# Designing a minibinder against a helix-turn-helix domain protein

The target was a helix-turn-helix domain protein from *Candidatus* Prometheoarchaeum syntrophicum.

Target sequence: MESVQDYSSIKQDKVSLLLGPDLVKVAKALSSPTRQKILRFLSEGPLDISAIAKKLNQTEANSSAQLAILQKSGLVISRYEPGNHGVRKICELRYNAIDIDLINA

Starting binder sequence: SLKEKYKKTFEEMKKSPKKYSLEEIVEKLNDFGFDFDDKELNAFVKVAKKFSGGFDKKTLDKFLKLLLEQ

This is the structural model for those sequences.
């Protein structure tokens, strides 16, 4: 897997992961039912943190902490837009699918 | 152990004079190998909400103390 830090807000269809530290980070991000729900919501389109928190029936603080883990793993990207109370953080999926390559690791 | 991972991470963050956001602390703990399940993350955030603003050296110490008492 190439470094995802160099991609700005470019959505891609799929990422291929080899065994190693990048896969560990992604696997940890996927291990939470709440984080899986966030990914499912984002599969329908981009959402801001307020909308995600509402869909989860959780506080914005909890949702923001969950999203931090997803963003660090590279599975979620974000951008900022003007909003009613300053800037809004808009989140979306970076990838539609993940392929794990056990053979070429 | 969990206590050791908290202590190690917080000591590393305290080496910088910056203030940390809650999100930055979560990212740092994740980098140090924390596997936050939903229950653990909810408990962590509950303690963090007792603080306002960012986390500097003094508030990181207070935050760590409360985390270890839970």
């Amino acid at each position: 897997m190439e470094s995802v830090q160099d991609y700005s807000s470019i959505k891609q269809d799929k990422v291929s992961l080899l065994l190693g530290p990048d896969l560990v980070k992604v696997a940890k991000a996927l291990s939470s039912p709440t984080r899986q729900k966030i990914l499912r919501f984002l599969s329908e389109g981009p959402l801001d943190i307020s909308a995600i928190a509402k869909k989860l029936n959780q506080t914005e603080a909890n949702s923001s902490a969950q999203l931090a883990i997803l963003q660090k793993s590279g599975l979620v990207i974000s951008r900022y837009e003007p909003g009613n109370h300053g800037v809004r953080k808009i989140c979306e999926l970076r990838y539609n699918a993940i392929d794990i390559d056990l053979i070429n690791a | 152990s969990l206590k050791e991972k908290y202590k190690k991470t917080f000591e590393e963050m305290k080496k910088s004079p910056k203030k940390y956001s809650l999100e930055e602390i979560v990212e740092k703990l994740n980098d140090f190998g924390f596997d936050f399940d939903d229950k653990e993350l909810n408990a962590f955030v509950k303690v963090a909400k007792k603080f306002s603003g960012g986390f500097d050296k003094k508030t990181l110490d207070k935050f760590l103390k409360l985390l270890l008492e839970q």

All structures and changes in binding described here were computed predictions, and none was checked by experiment.

## Helix 2 and the target surface around A68

The first mutant carried E23D, in the binder's helix 2, and predicted binding was greatly reduced relative to the starting design. E23 had hydrogen-bonded to target S64 and rested against S64 and A68. With aspartate, the binder could not be placed reliably. Aspartate keeps the charge but is one methylene shorter, so the likely problem was reach.

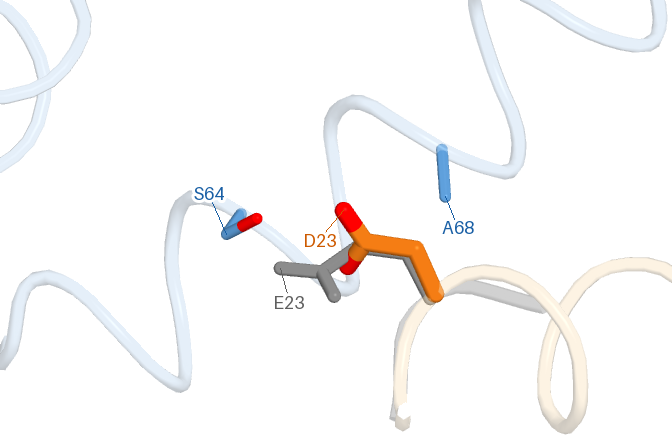
E23D overlaid on the earlier pose near target S64 and A68, with the old side chain gray, the new one orange and target residues blue. Each close-up shows one of several predicted models, with close polar atoms joined by dashes; some don't hold up in repeat predictions, and the text doesn't count them.

Next came E27M, a turn along the same helix, and the calculation favored it. The glutamate had touched only target A68, whereas methionine also reached Q71 and K72, although binder E23 lost its contact with A68. Glutamine and lysine have hydrocarbon stems beneath their polar tips, and a flexible nonpolar chain probably suited those stems. This became the best design so far.

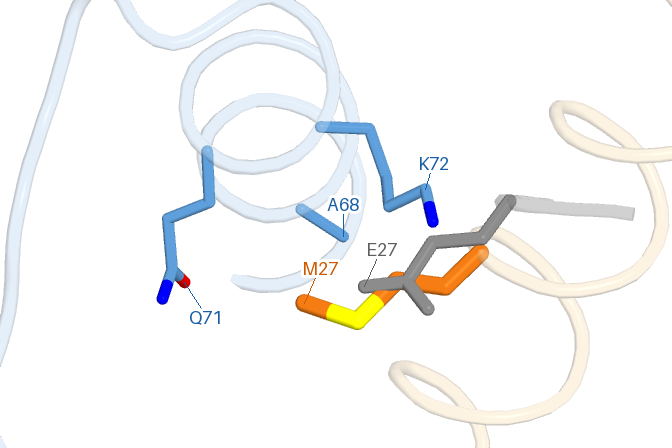
E27M beside target A68, Q71 and K72.

On that background, L22A in helix 2 was strongly disfavored. The leucine had only grazed target A61, and alanine made no lasting contact. Elsewhere, binder D38 lost its hydrogen bond to the backbone of target T34. So faint a direct contact hardly explains the result; perhaps the leucine helped hold the binder's helices in position.

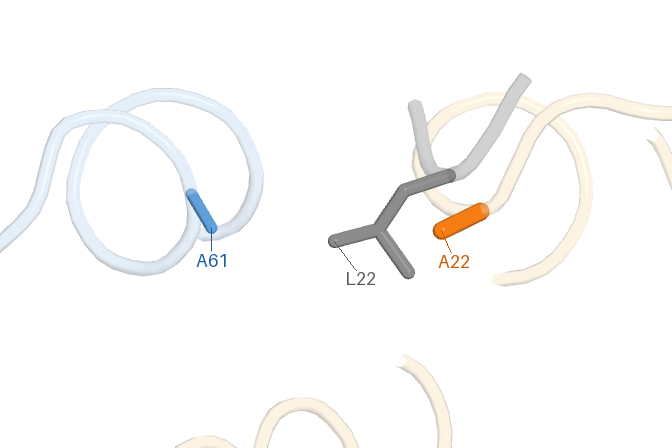
L22A beside target A61.

## Helix 3 and the target segment around T34

Moving to helix 3, D38N sharply reduced predicted binding. D38 had formed hydrogen bonds with target S32, T34 and Q66, as well as with the T34 backbone, and the mutant had no dependable bound arrangement. Target T34 sits near the start of a helix, where exposed backbone NH groups generally welcome a negative charge. Asparagine is similar in size but neutral, which suggests that the charge mattered.

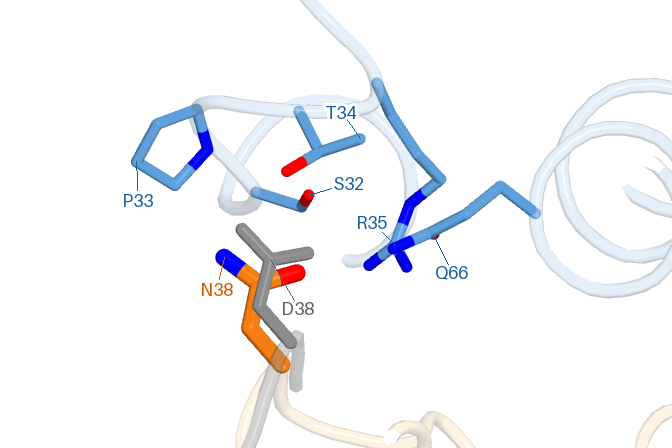
D38N overlaid on the earlier pose near target S32, T34 and Q66.

Another mutant combined D35N, in the loop before helix 3, with D38I and V45E in that helix. The calculation strongly disfavored it. Binder D35 had made a salt bridge with target K28, D38 had supplied its hydrogen bonds, and V45 had lain against target A61 and N62. Each substitution changed the chemistry of an existing contact, and no reliable pose emerged, so the blame could not be divided.

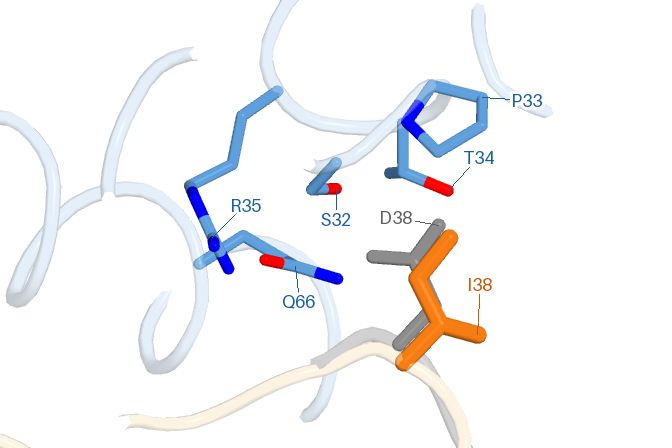
D38I superimposed on the earlier pose, with target S32, T34 and Q66.

E23K, D38A and L41Q were then tried together, and predicted binding fell far below that of the best design so far. The model could not settle on a placement. Lysine reversed the charge beside target S64, alanine removed the carboxylate at position 38, and glutamine put a polar group where helix 3's L41 had covered target A65, Q66 and I69. Any of these could have contributed.

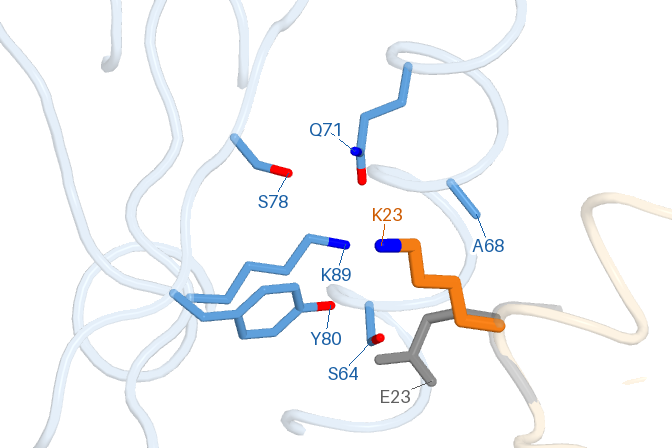
E23K overlaid on the earlier pose near target S64, A68 and K89.

D38G, on its own, was heavily disfavored, and it gave no trustworthy complex. Glycine has no side chain to offer target S32, T34 or Q66, and its flexibility may also have loosened helix 3.

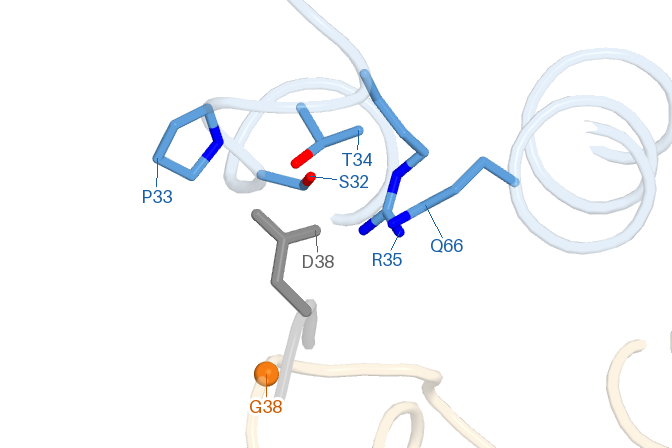
D38G set on the earlier pose beside target S32, T34 and Q66.

With D38K, predicted binding was again greatly reduced and the pose was uncertain. Lysine brought a long, positive chain to a site that had held a short, negative one, close to target R35. Together with asparagine and glycine, it pointed to a need for a compact, charged hydrogen-bond acceptor. The best design so far still carried only E27M.

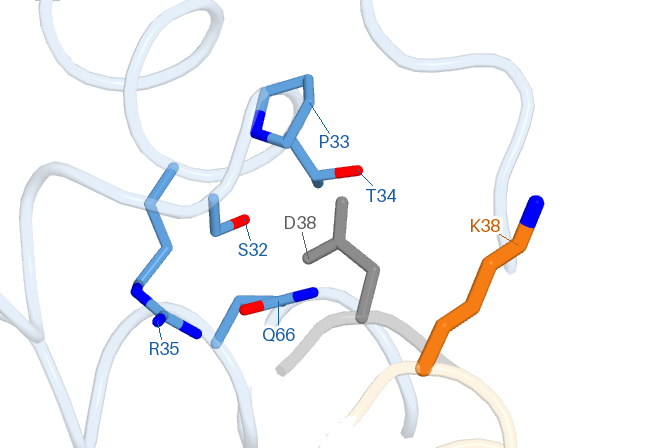
D38K overlaid on the earlier pose near target S32, T34, R35 and Q66.

## Helices 1 and 2, and the surface around target K72

Back in helix 2, N30V improved predicted binding. Both asparagine and valine leaned on target K72, so the partner was the same, but valine plausibly made a better match for the lysine's hydrocarbon stem. The surroundings changed too: binder E23 regained contact with target A68, binder D31 settled against K72, and the backbone hydrogen bond from binder G33 to target K28, seen in the starting design, reappeared. N30V was carried forward alongside E27M.

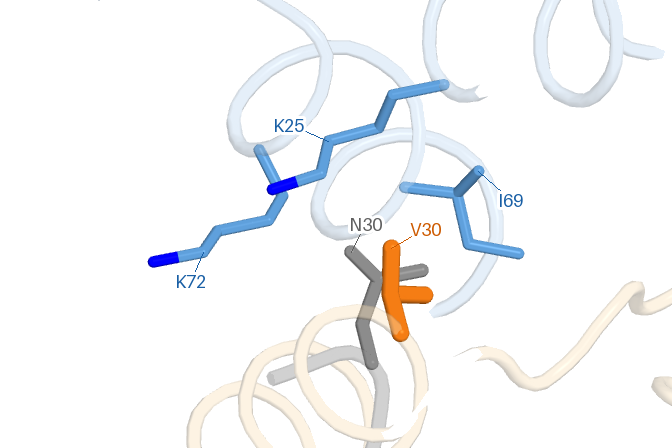
N30V among target K25, I69 and K72.

K14M, in helix 1, left predicted binding essentially unchanged. Neither lysine nor methionine had a persistent contact with the target, which probably explains the indifference. The substitution was not kept.

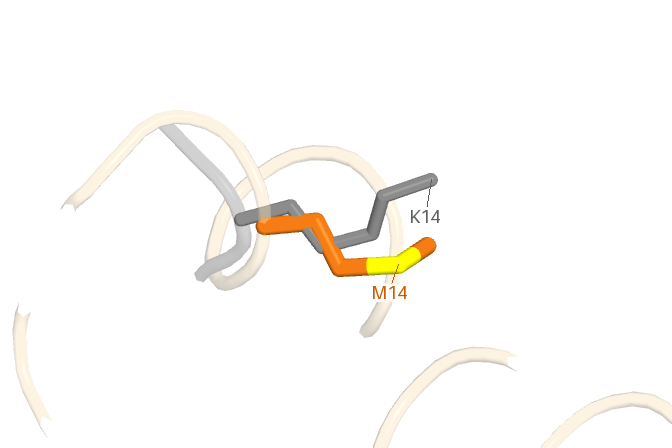
K14M, with no target residue near enough to be drawn.

The calculation neither favored nor disfavored M27I, in helix 2. Isoleucine still met target A68 and K72 but no longer reached Q71. Binder V26 also lost touch with target A68, as did binder V30 and D31 with target K72. Those losses carried no clear penalty, perhaps because nonpolar cover of A68 and K72 was the main job of position 27. Methionine stayed.

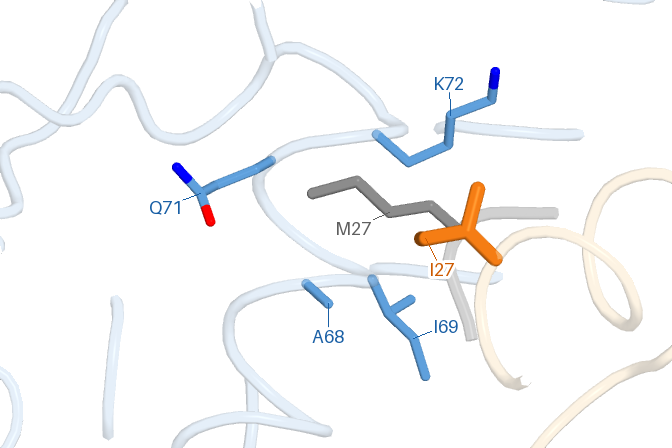
M27I beside target A68, I69, Q71 and K72.

## The binder's loop and its flanking helices

The next mutant combined F36L in the loop, K49E in helix 3 and E69A in helix 4, and it was favored by the calculation. Leucine preserved the phenylalanine's contact with target I69 and its backbone hydrogen bond to target R35. Glutamate at 49 stayed against target A61 and added a hydrogen bond to T59, in a target loop. Binder position 69 had no lasting contact before or after.

Nearby, binder V26 picked up target A65, binder D35 traded close packing with target K28 for a salt bridge, and binder D31 stopped packing against target K72. The new bond to T59 was an attractive explanation, but no mutant isolated it. All three substitutions entered the best design so far.

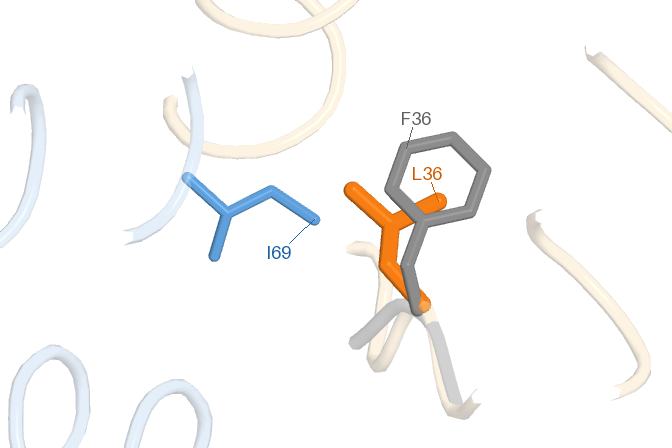
F36L beside target I69.

At the same loop position, L36E greatly reduced predicted binding. Glutamate kept the backbone bond to target R35 and the contact with I69, and even added K28. However, binder V30 lost target K25 and I69, and binder G33 lost its bond to K28. A carboxylate was probably a poor neighbor for the nonpolar I69, which had accommodated both phenylalanine and leucine.

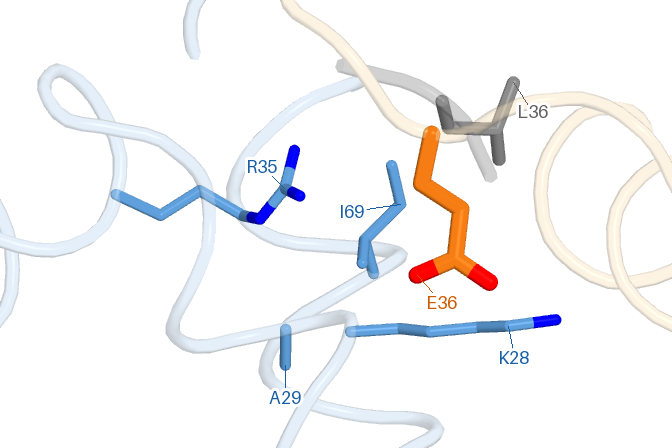
L36E among target K28, A29, R35 and I69.

V30I and D31Y in helix 2, together with D38S in helix 3, were strongly disfavored. Binder V30 had nestled among target K25, I69 and K72, and binder D31 had formed a salt bridge with K72 that tyrosine cannot make. No credible pose was found. Given the earlier single mutants, losing D38 might have been enough, although the other substitutions could have added to the damage.

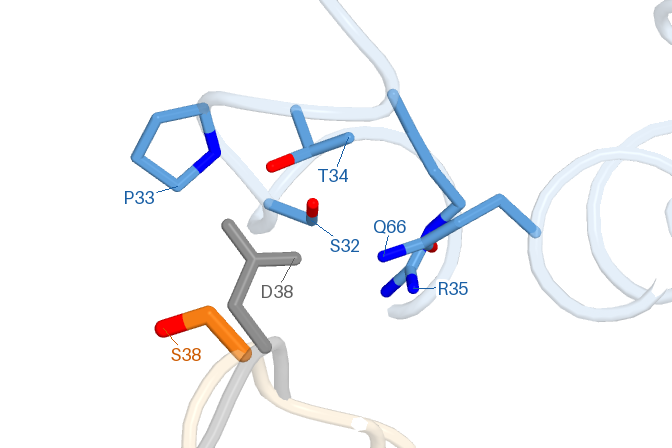
D38S superimposed on the earlier pose near target S32, T34 and Q66.

Predicted binding dropped steeply with L41W, in helix 3. Leucine had fitted against target A65, Q66 and I69, while tryptophan retained only I69. Binder V30 also lost target K25 and I69, and binder G33 lost its hydrogen bond to target K28. The large, rigid ring was presumably the wrong shape for this spot, nonpolar though it was.

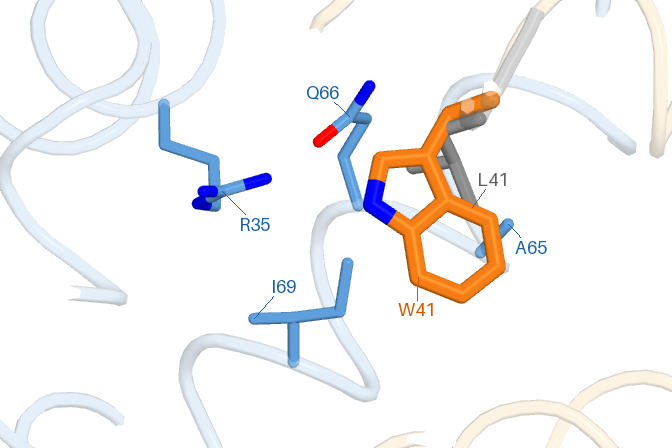
L41W among target R35, A65, Q66 and I69.

G33A, in the loop, was heavily disfavored by the calculation. Glycine's backbone had hydrogen-bonded to target K28, whereas alanine held no stable contact. The binder shifted, separating its E23 from target A68, its V26 from target I69 and its M27 from target Q71. Glycine can adopt backbone angles that are costly for other residues, so one added methyl group may have been enough to reshape the loop.

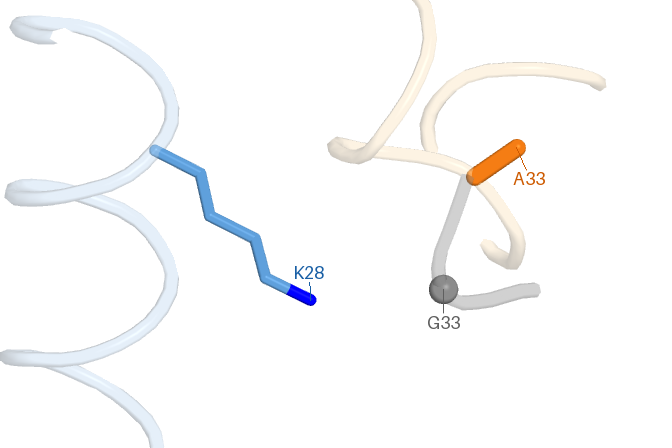
G33A beside target K28.

With V30F, in helix 2, predicted binding was about the same. The ring kept valine's contacts with target K25, I69 and K72 and extended to K28 and S73, while binder D31 again lay against K72. There was evidently room for a larger residue, but touching more of the target brought no clear gain. Valine was retained.

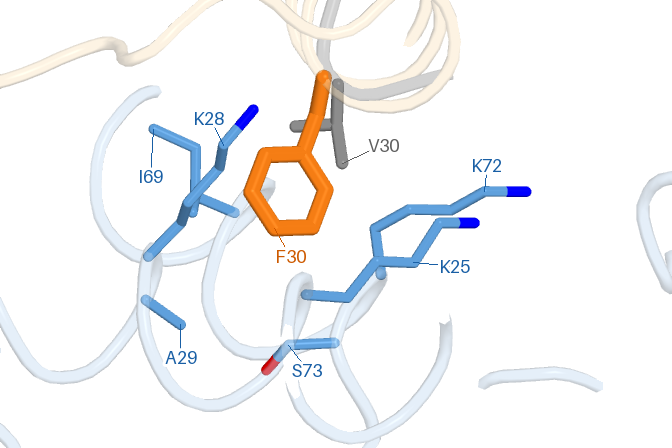
V30F among target K25, K28, I69, K72 and S73.

M27H, L36Y and E49K came as one mutant, spanning helix 2, the loop and helix 3, and predicted binding was much reduced. Histidine stayed against target A68 and K72 and hydrogen-bonded to the A68 backbone, but lost Q71. Tyrosine kept the leucine's contacts, and the return to lysine at 49 removed the bond to target T59. Binder E23 also parted from target S64, and binder V30 from target K25. The cost could not be assigned to any one substitution.

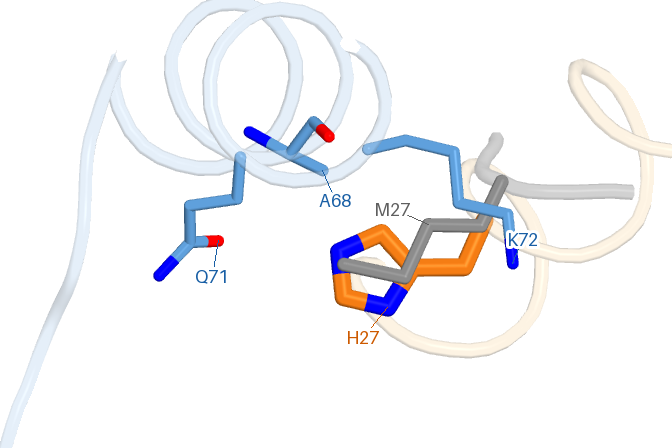
M27H beside target A68, Q71 and K72.

The calculation strongly disfavored V45Y, in helix 3. Valine had sat against target A61 and N62, and the tyrosine mutant could not be positioned with confidence. A plausible reading is that the two helices approached too closely here to admit an aromatic ring.

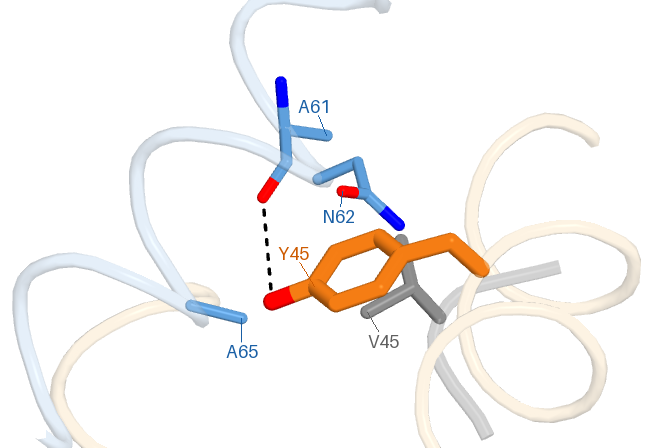
V45Y overlaid on the earlier pose near target A61, N62 and A65.

## The interface as a whole

The best design overall carried E27M, N30V, F36L, K49E and E69A. Its predicted binding was greatly improved over the start, and its interface was modelled with confidence.

Final binder sequence: SLKEKYKKTFEEMKKSPKKYSLEEIVMKLVDFGFDLDDKELNAFVKVAEKFSGGFDKKTLDKFLKLLLAQ

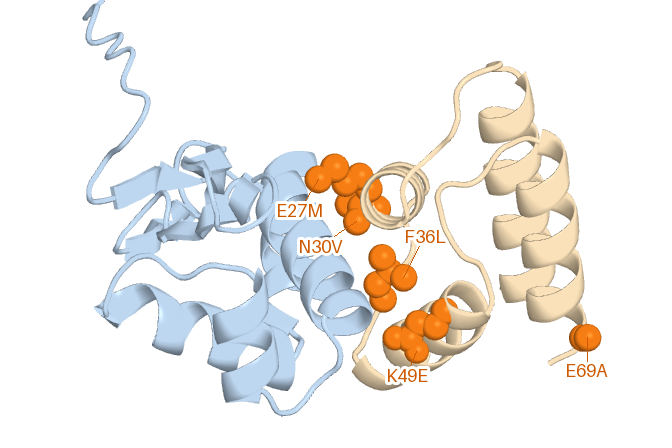
The final complex, with the target pale blue, the binder pale orange and side chains that differ from the start shown as orange spheres.

So what did this target want from a binder? First, the predictions favored well-placed acidic side chains: aspartate at binder position 38 for target S32, T34 and Q66, and glutamate at 23 for target S64 and, in the final model, a salt bridge with K89. Binder D31 and D35 paired with target K72 and K28, and binder N42 and E49 hydrogen-bonded to target N62 and T59, though none of those was tested alone.

Second, they favored nonpolar cover along the target helix from A61 to K72. On the binder, that meant methionine or isoleucine at 27, valine or phenylalanine at 30, leucine at 22 and 41, valine at 45, and a nonpolar residue such as leucine at 36, with glycine kept at 33 in the loop.

The changes to avoid, by these predictions, were replacing binder D38, shortening 22 or 23, putting a large ring at 41 or 45, adding a side chain at 33, and placing a negative charge at 36, against target I69.